The starting design is a 118-residue nanobody that lies against an amino acid transporter from Pseudomonadota, using all three CDR loops and part of its framework.

Target, possibly a single domain: MYWNIGQRSRSACFSACHFNRMSTQMAIPDLDAWKAWHPVELARRLNAVHLPWCVVGGWALDLWHGAQTREHGDLEFTILREDFGTFRQAFDDLAFYTAHAGVVEKLPENQNAPSGIMQFWGFDRADGSWRIDMMIEPGTVESWAYKRKPSFKRPRAEMVTKTNDGIPYLNPSAVLLFKARDRRPKDQQDFDKALPKLPAAERAWLKGCPDVLGIGGHWTTVTIPRHLQTWPIPLNTTDEATHATSNRQPVHCRRPAWRR

Starting nanobody: EVQLVESGGGVVQPGRSLRLSCAASGFTISFYSMHWVRQAPGKGLEWIGNINFLGNPFYNPSLKSLVTISRDDSTNTLYLQMNSLRAEDTAIYYCARGGFVDGLFDYWGKGTLVTVSS

Predicted starting complex, target first:
């Protein structure tokens, strides 16, 4: 007798209970179902976590700009590998999935980050949506390392800064470095807005990075016209300050004299 | 559309207290640092204080004992409580939405006038 004993169990399951719920469909949520959190929601959840992390990607640029400049389809942040368990526990309302080599797979409950896996998506079962893209950075608490060439390092204190309310984010020059290889239309918009505002030292660092000269033939040609590197600084700011009644445009209100 | 609408201004006698309100629409107030700023007649803008996304208030040191900033997330409303008002508190009072860097305010209300006079 051919051993298809599972045929009776499969026939009962197939005809009665399992056919409408294909296991592969139930195991992987819709990969496009993103309703990412705002960085503030992330920061609230991590307020009691006193371990290194920072917002990266397009949101890090907007945190640096000081306001949201475009829509963001995801929320990306990094942690250190040794801290994975603590961060996962801070999101106990999310189911985590590994994202590796184009494959998304559920990470079993209470399992630590598998060796070689650097990216984890958090799924909100109650809402049916992806909320966060949690990534492991290859450096240490003292040292930021470029993931594509880990021997290329910089002190982490230089690579992570904070918003006025304490949200940590990655140095804009490093964000642009990660975007330089696969420039989508929104990545080019991000470059065009960020590059004129970068300090000269940070622009020089970015131009000297590994992979930038190999990619940067195109990147350097399209992104840093010489006249943008030396833009004048306005000297007459009191006229802008007196436009307080312009309710529909940002008004720069320096507080240094008030905050002394 | 983002809107900020101040209310509660008017004429008040010295020594009295006043509470101003700022109704926010088009965004969730608790996602931003929310600020009060005032402008006395013939003067520049003076920052009063803020409340950040964690609900922690910060004040101009010269006003700290006289004002309280609070927020009601269920009504999306920012408040300014002012005590022991004096003539020098006569000003237009604005609420403003802060960005992620100090000194950047991307939306402002029209303001509400407070006049402190006997």
């Amino acid at each position: 007798m051919y051993w298809n004993i599972g045929q009776r169990s499969r026939s009962a399951c197939f005809s009665a209970c399992h056919f409408n719920r294909m296991s592969t469909q139930m195991a992987i949520p819709d990969l496009d179902a993103w309703k990412a959190w705002h960085p503030v929601e992330l920061a609230r959840r991590l307020n009691a976590v006193h371990l290194p992390w920072c917002v990266v990607g397009g949101w890090a640029l907007d945190l640096w700009h000081g306001a949201q400049t475009r829509e963001h389809g995801d929320l990306e942040f990094t942690i250190l590998r040794e801290d994975f368990g603590t961060f996962r526990q801070a999101f106990d309302d999310l189911a985590f999935y590994t994202a590796h080599a184009g494959v998304v797979e559920k990470l079993p409950e209470n399992q630590n980050a598998p060796s070689g896996i650097m990216q984890f998506w958090g799924f909100d079962r109650a809402d049916g949506s992806w909320r966060i893209d949690m990534m492991i950075e290859p450096g240490t608490v003292e040292s930021w390392a470029y993931k594509r060439k880990p021997s290329f390092k910089r002190p982490r204190a230089e690579m992570v800064t904070k918003t006025n309310d304490g949200i940590p984010y990655l140095n804009p020059s490093a964000v642009l470095l990660f975007k330089a290889r696969d420039r989508r239309p929104k990545d080019q918009q991000d470059f065009d807005k960020a590059l004129p505002k970068l300090p000269a030292a940070e622009r020089a660092w970015l131009k000297g990075c590994p992979d930038v000269l190999g990619i940067g033939g195109h990147w350097t040609t399209v992104t840093i016209p010489r006249h943008l590197q030396t833009w004048p600084i306005p000297l007459n700011t009191t006229d802008e300050a007196t436009h307080a009644t312009s309710n529909r445009q940002p008004v720069h209100c320096r507080r240094p004299a008030w905050r002394r | 559309e983002v809107q900020l609408v101040e209310s509660g201004g008017g004429v008040v006698q010295p020594g009295r207290s006043l509470r101003l309100s700022c109704a926010a629409s088009g965004f969730t107030i608790s996602f931003y640092s929310m600020h009060w700023v005032r402008q006395a007649p013939g003067k520049g803008l003076e920052w009063i204080g803020n409340i950040n996304f964690l609900g922690n208030p910060f004040y101009n040191p010269s006003l700290k004992s006289l004002v309280t900033i609070s927020r009601d997330d269920s009504t999306n409303t920012l408040y300014l409580q002012m005590n022991s008002l004096r003539a020098e508190d006569t000003a237009i009072y604005y609420c403003a939405r802060g960005g992620f860097v100090d000194g950047l305010f991307d939306y402002w209300g029209k303001g509400t006038l407070v006049t402190v006079s006997s």

Numbering is sequential along each chain, rather than by an antibody scheme. In CDR1, F31 rests on target R44. In CDR2, F53 covers target V40, A43, D165 and I167, while L54 meets target N47. In CDR3, F100 forms backbone hydrogen bonds with target G66 and N164, and D102 makes salt bridges to target R255 and R259. All structures and binding outcomes here are computed rather than measured.

## Variant 1

Relative to the starting design, would F31D+F53I+L54A+N56D be expected to raise or lower binding? Lower it sharply, most likely. The nanobody can no longer be placed reliably. Two aromatic rings and a leucine give way to smaller side chains, so lost hydrophobic contact is a plausible cause, though no single change can be blamed.

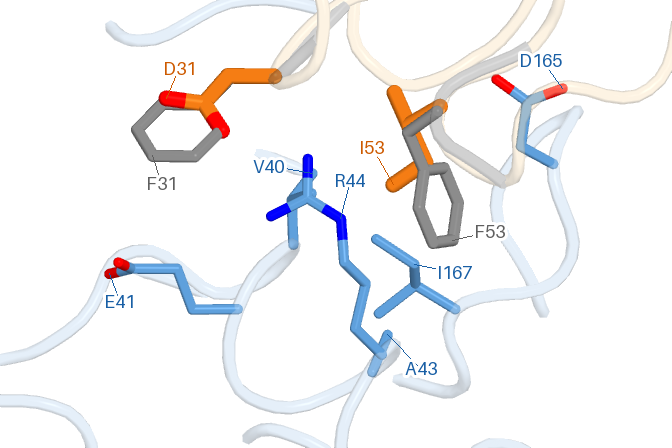
F53I+F31D overlaid on the earlier pose near target V40, R44 and I167, with old side chains gray, new ones orange and target residues blue. Dashes in these pictures mark polar contacts in a single prediction; a bond that most other predictions lack is treated as absent in the text.

## Variant 2

Will the target be bound less tightly after F31Y+F53Y+F100Y+D102K? No, the prediction is tighter binding, and this becomes the incumbent, the design on which further changes are made.

In a shifted pose, Y31 lies against target H38 and V40, Y53 adds a backbone hydrogen bond to target R44, and Y100 hydrogen-bonds to target H38. K102 gives up the salt bridges and meets target N164, while binder Y32 reaches target A67. Tyrosine keeps the ring and adds a hydroxyl, which may suit this partly polar surface, but the four changes share the credit.

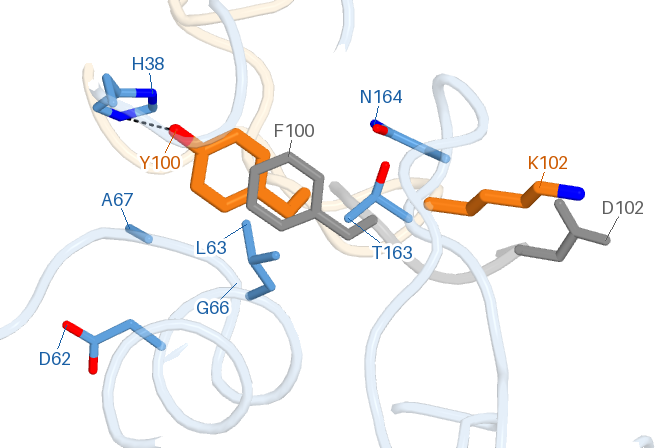
F100Y+D102K with target H38, L63, G66 and N164.

## Variant 3

Is Y100F expected to increase affinity? No; a large decrease is expected. F100 keeps its backbone bonds but cannot hydrogen-bond to target H38. The pose moves, separating binder Y32 from target A67 and costing Y53 its bond to target R44 and contact with I167. The hydroxyl seems to matter, though not necessarily through that one bond to H38.

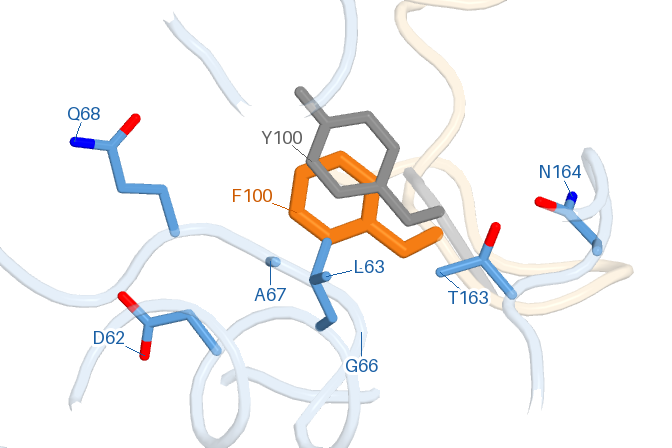
Y100F near target L63, G66 and T163, with the old binder overlaid on the new pose.

## Variant 4

Which direction does predicted binding move with L54V? Steeply downward. In the incumbent, this CDR2 leucine touches target R44 and N47; with valine, no dependable pose emerges. The shorter side chain, branched close to the backbone, may be unable to reach them.

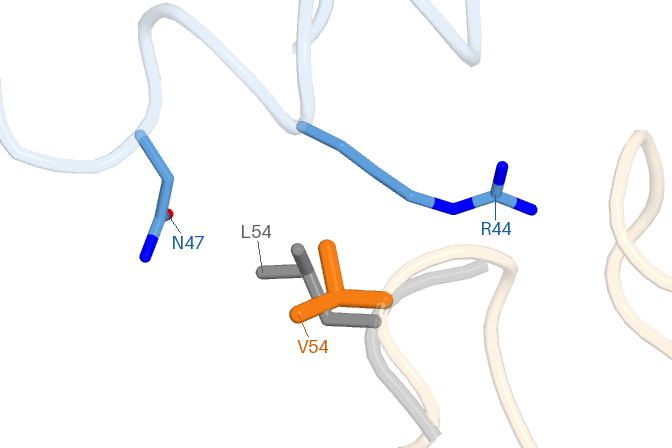
L54V overlaid on the earlier pose beside target R44 and N47.

## Variant 5

Relative to the incumbent, would V101L be expected to raise or lower binding? Lower it greatly, most likely. Either side chain at this CDR3 position touches target G66, but binder Y32 loses target A67 and binder Y53 loses target I167. The extra bulk may nudge the other loops out of place.

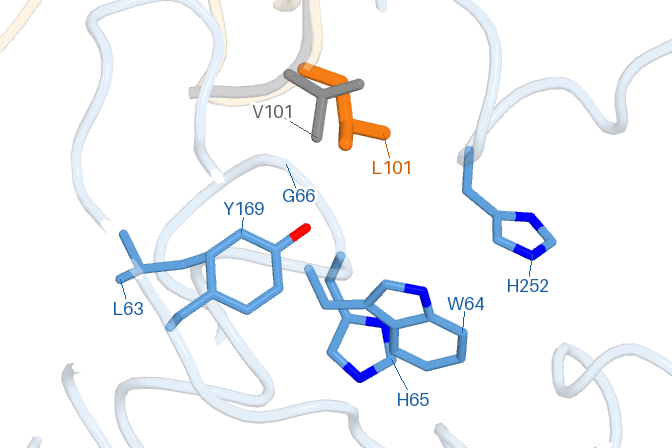
V101L near target W64, G66 and Y169, with the old binder overlaid on the new pose.

## Variant 6

Will the target be bound less tightly after Y31T? Yes, far less tightly in the model, which finds no convincing placement. Threonine retains a hydroxyl but probably cannot cover target H38 and V40 as the CDR1 ring does.

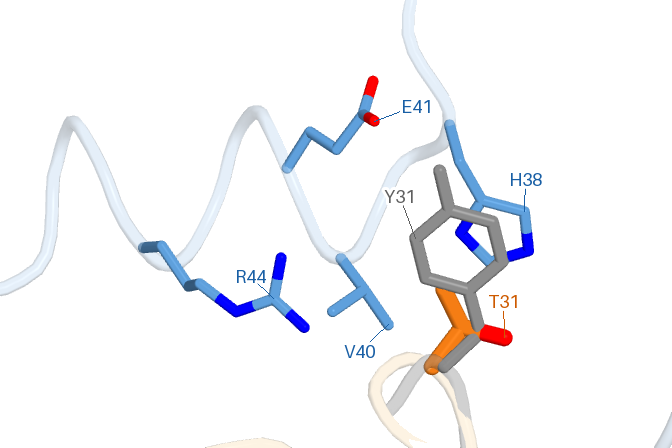
Y31T overlaid on the earlier pose near target H38, V40 and E41.

## Variant 7

Is Y32L+S33V+L104R+F105W expected to increase affinity? No; a steep fall is expected, and the pose becomes uncertain. In the incumbent, Y32 rests on target A67, while S33, L104 and F105 only graze target D165, G66 and P256, respectively. Losing the CDR1 ring or enlarging the CDR3 residues could hurt, but these effects cannot be separated.

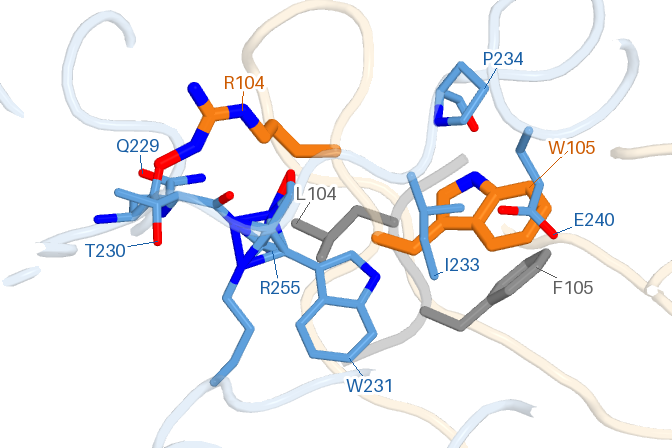
L104R+F105W with target W231, I233, E240 and R255.

## Variant 8

Which way does modelled binding move with I29L+V101T+K102A+L104S? Far downward. Position 29 still lacks a steady contact, and A102 keeps target N164. T101 merely brushes target G66 and nearby residues, and S104 loses its light touch there. Binder G99 also loses its backbone bond to target N164, and Y32 leaves target A67. Together, the changes may loosen the seating of CDR3.

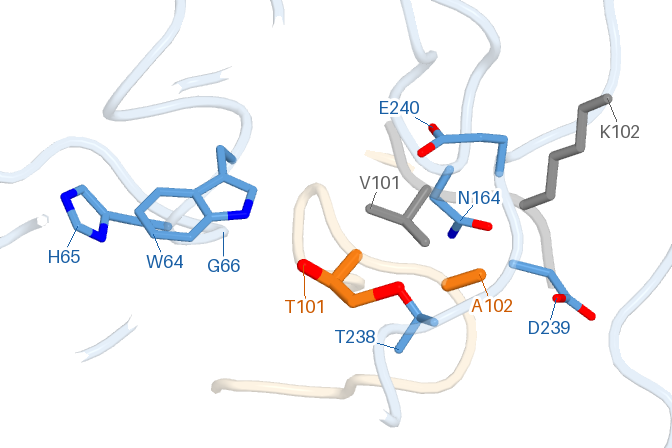
V101T+K102A with target W64, G66 and N164.

## Variant 9

Would Y31N be expected to strengthen or weaken binding? Weaken it greatly, most likely, with no trustworthy pose remaining. Asparagine, like threonine, offers hydrogen bonds but little surface to lay over target H38 and V40, which suggests that the aromatic ring is what counts.

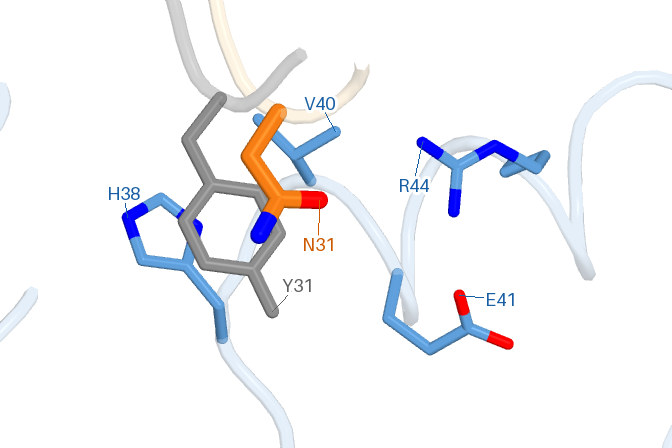
Y31N with target H38, V40, E41 and R44.

## Variant 10

Will the target be bound less tightly after G99H? No, more tightly by prediction, and this variant becomes the incumbent.

Histidine keeps the backbone bond to target N164 and supplies a side chain where glycine has none, touching target G66 and hydrogen-bonding to the backbone of target H65. As the pose adjusts, binder V101 settles against target W64, T163 and Y169. These CDR3 gains appear to outweigh the loss of Y100's bond to target H38 and framework W108's contact with target C253.

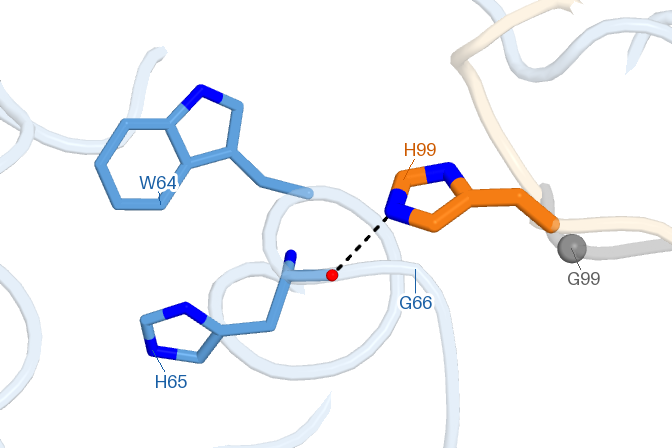
G99H beside target W64, H65 and G66, with the old binder overlaid on the new pose.

## Variant 11

Is N52Y expected to increase affinity? No; a large drop is expected. N52, in CDR2, only skims target D165, whereas tyrosine presses against it and the pose shifts. The contacts do not explain the loss.

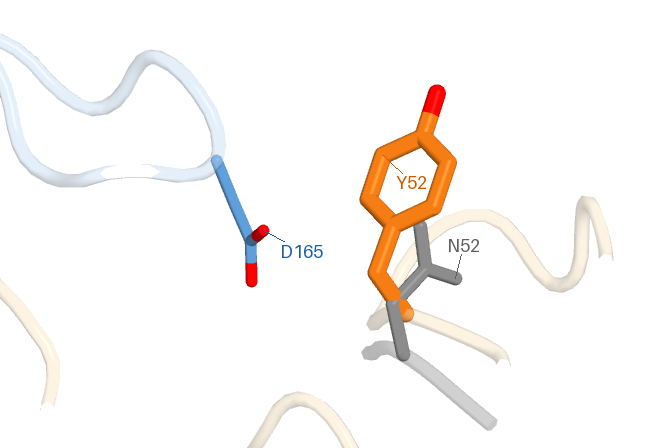
N52Y beside target D165.

## Variant 12

With H99 in place, which direction does predicted binding move with Y100F? Sharply downward. Both rings touch target L63, G66, A67 and T163, and both residues form backbone bonds with target G66 and N164. The incumbent already lacks the bond to target H38, so tyrosine's advantage persists for a reason these contacts do not reveal.

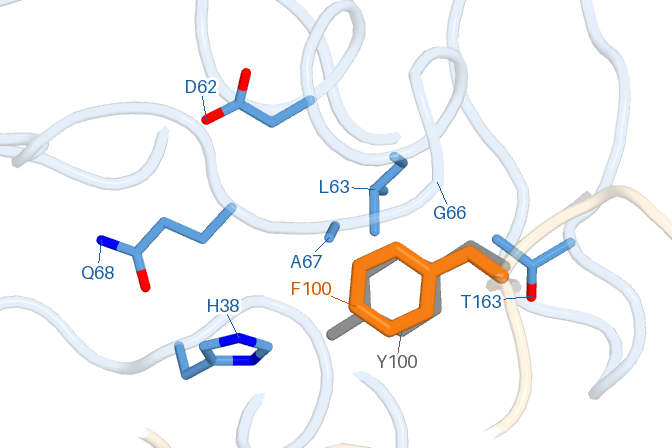
Y100F with target H38, L63, A67 and T163.

## Variant 13

Relative to the incumbent, would I29L+Y53F+H99G+K102P be expected to raise or lower binding? Lower it substantially, most likely. L29 makes no lasting contact, and F53 retains the tyrosine's contacts. G99, however, loses the bonds to target H65 and N164, and P102, which has no backbone NH, touches target N164 without bonding to it. Binder V101 leaves target W64, T163 and Y169. This points toward CDR3, without isolating either change there.

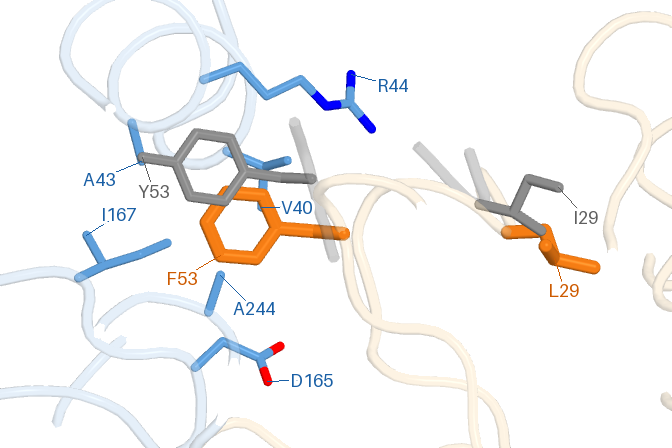
Y53F+I29L with target V40, A43, R44 and I167.

## Variant 14

Will the target be bound less tightly after Y100G? Yes, much less tightly by prediction, and no reliable placement survives. Glycine removes the ring lying against target L63, G66, A67 and T163, and its flexibility may also unsettle the backbone bonds.

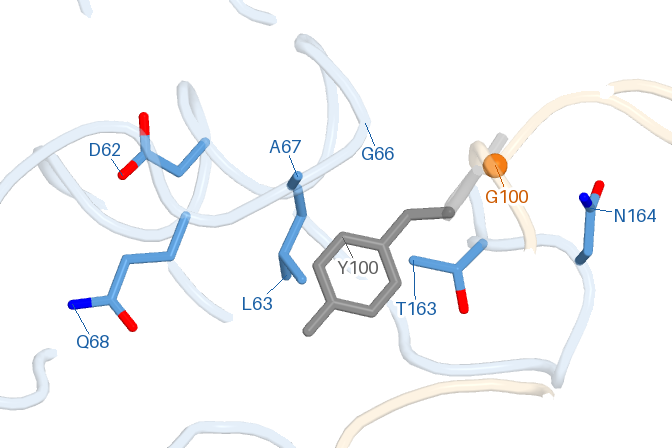
Y100G overlaid on the earlier pose near target L63, G66, T163 and N164.

## Variant 15

Is L104T expected to increase affinity? Yes, an increase is expected, and the change joins the incumbent. The pose shifts, but neither side chain contacts the target steadily, leaving the gain unexplained. A smaller, more polar residue might help indirectly through the shape of CDR3.

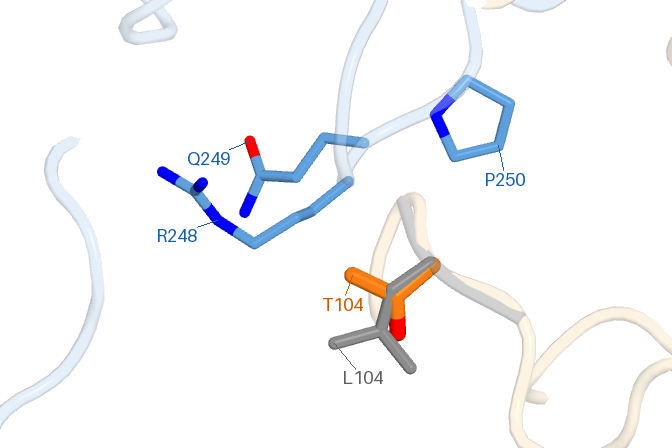
L104T with target R248, Q249 and P250, the old binder overlaid on the new pose.

## Variant 16

Which direction does predicted binding move with G103N? It stays about flat, so the incumbent keeps glycine. G103 grazes target N164, and asparagine adds only glancing contacts with target V251 and H252. This CDR3 position seems to have room for the side chain but little use for it.

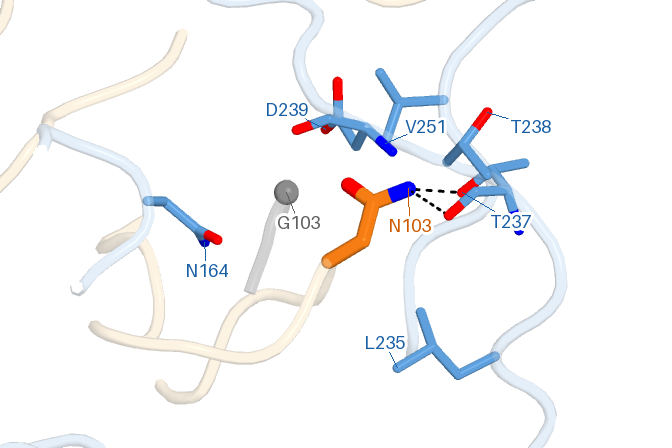
G103N with target N164, T238 and V251.

## What the target asks of a binder

The best design carries F31Y+F53Y+G99H+F100Y+D102K+L104T. It has a confidently modelled interface and is predicted to bind far better than the start.

Final nanobody: EVQLVESGGGVVQPGRSLRLSCAASGFTISYYSMHWVRQAPGKGLEWIGNINYLGNPFYNPSLKSLVTISRDDSTNTLYLQMNSLRAEDTAIYYCARGHYVKGTFDYWGKGTLVTVSS

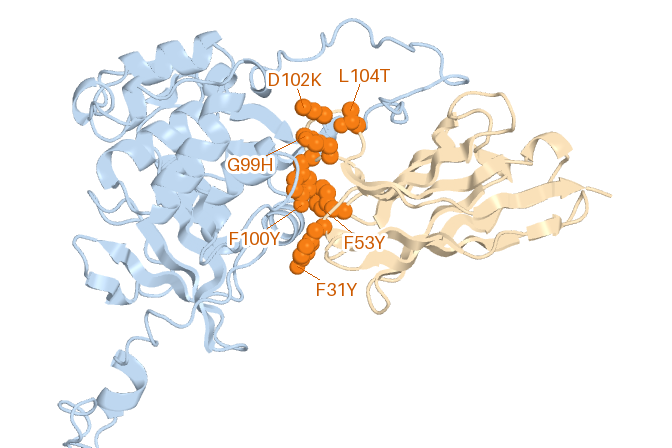
The final complex, with the target pale blue, the binder pale orange and side chains that differ from the start as orange spheres.

Along the target surface from H38 to N47, the predictions favor broad side chains from CDR1 and CDR2. Binder Y31 covers target H38 and V40 and now hydrogen-bonds to E41, while binder L54 reaches target R44 and N47. A ring at binder position 53 spans target V40, A43, D165 and I167, although its contribution is never isolated.

Around target W64 to A67, T163 and N164, they favor histidine at binder position 99, tyrosine at 100 and compact valine at 101, supported by backbone hydrogen bonds from positions 99, 100 and 102. Threonine is preferred to leucine at 104, despite making no steady contact.

The predictions argue against small polar residues at 31, tyrosine at 52, valine at 54, leucine at 101, and removing either the hydroxyl or the whole ring at 100.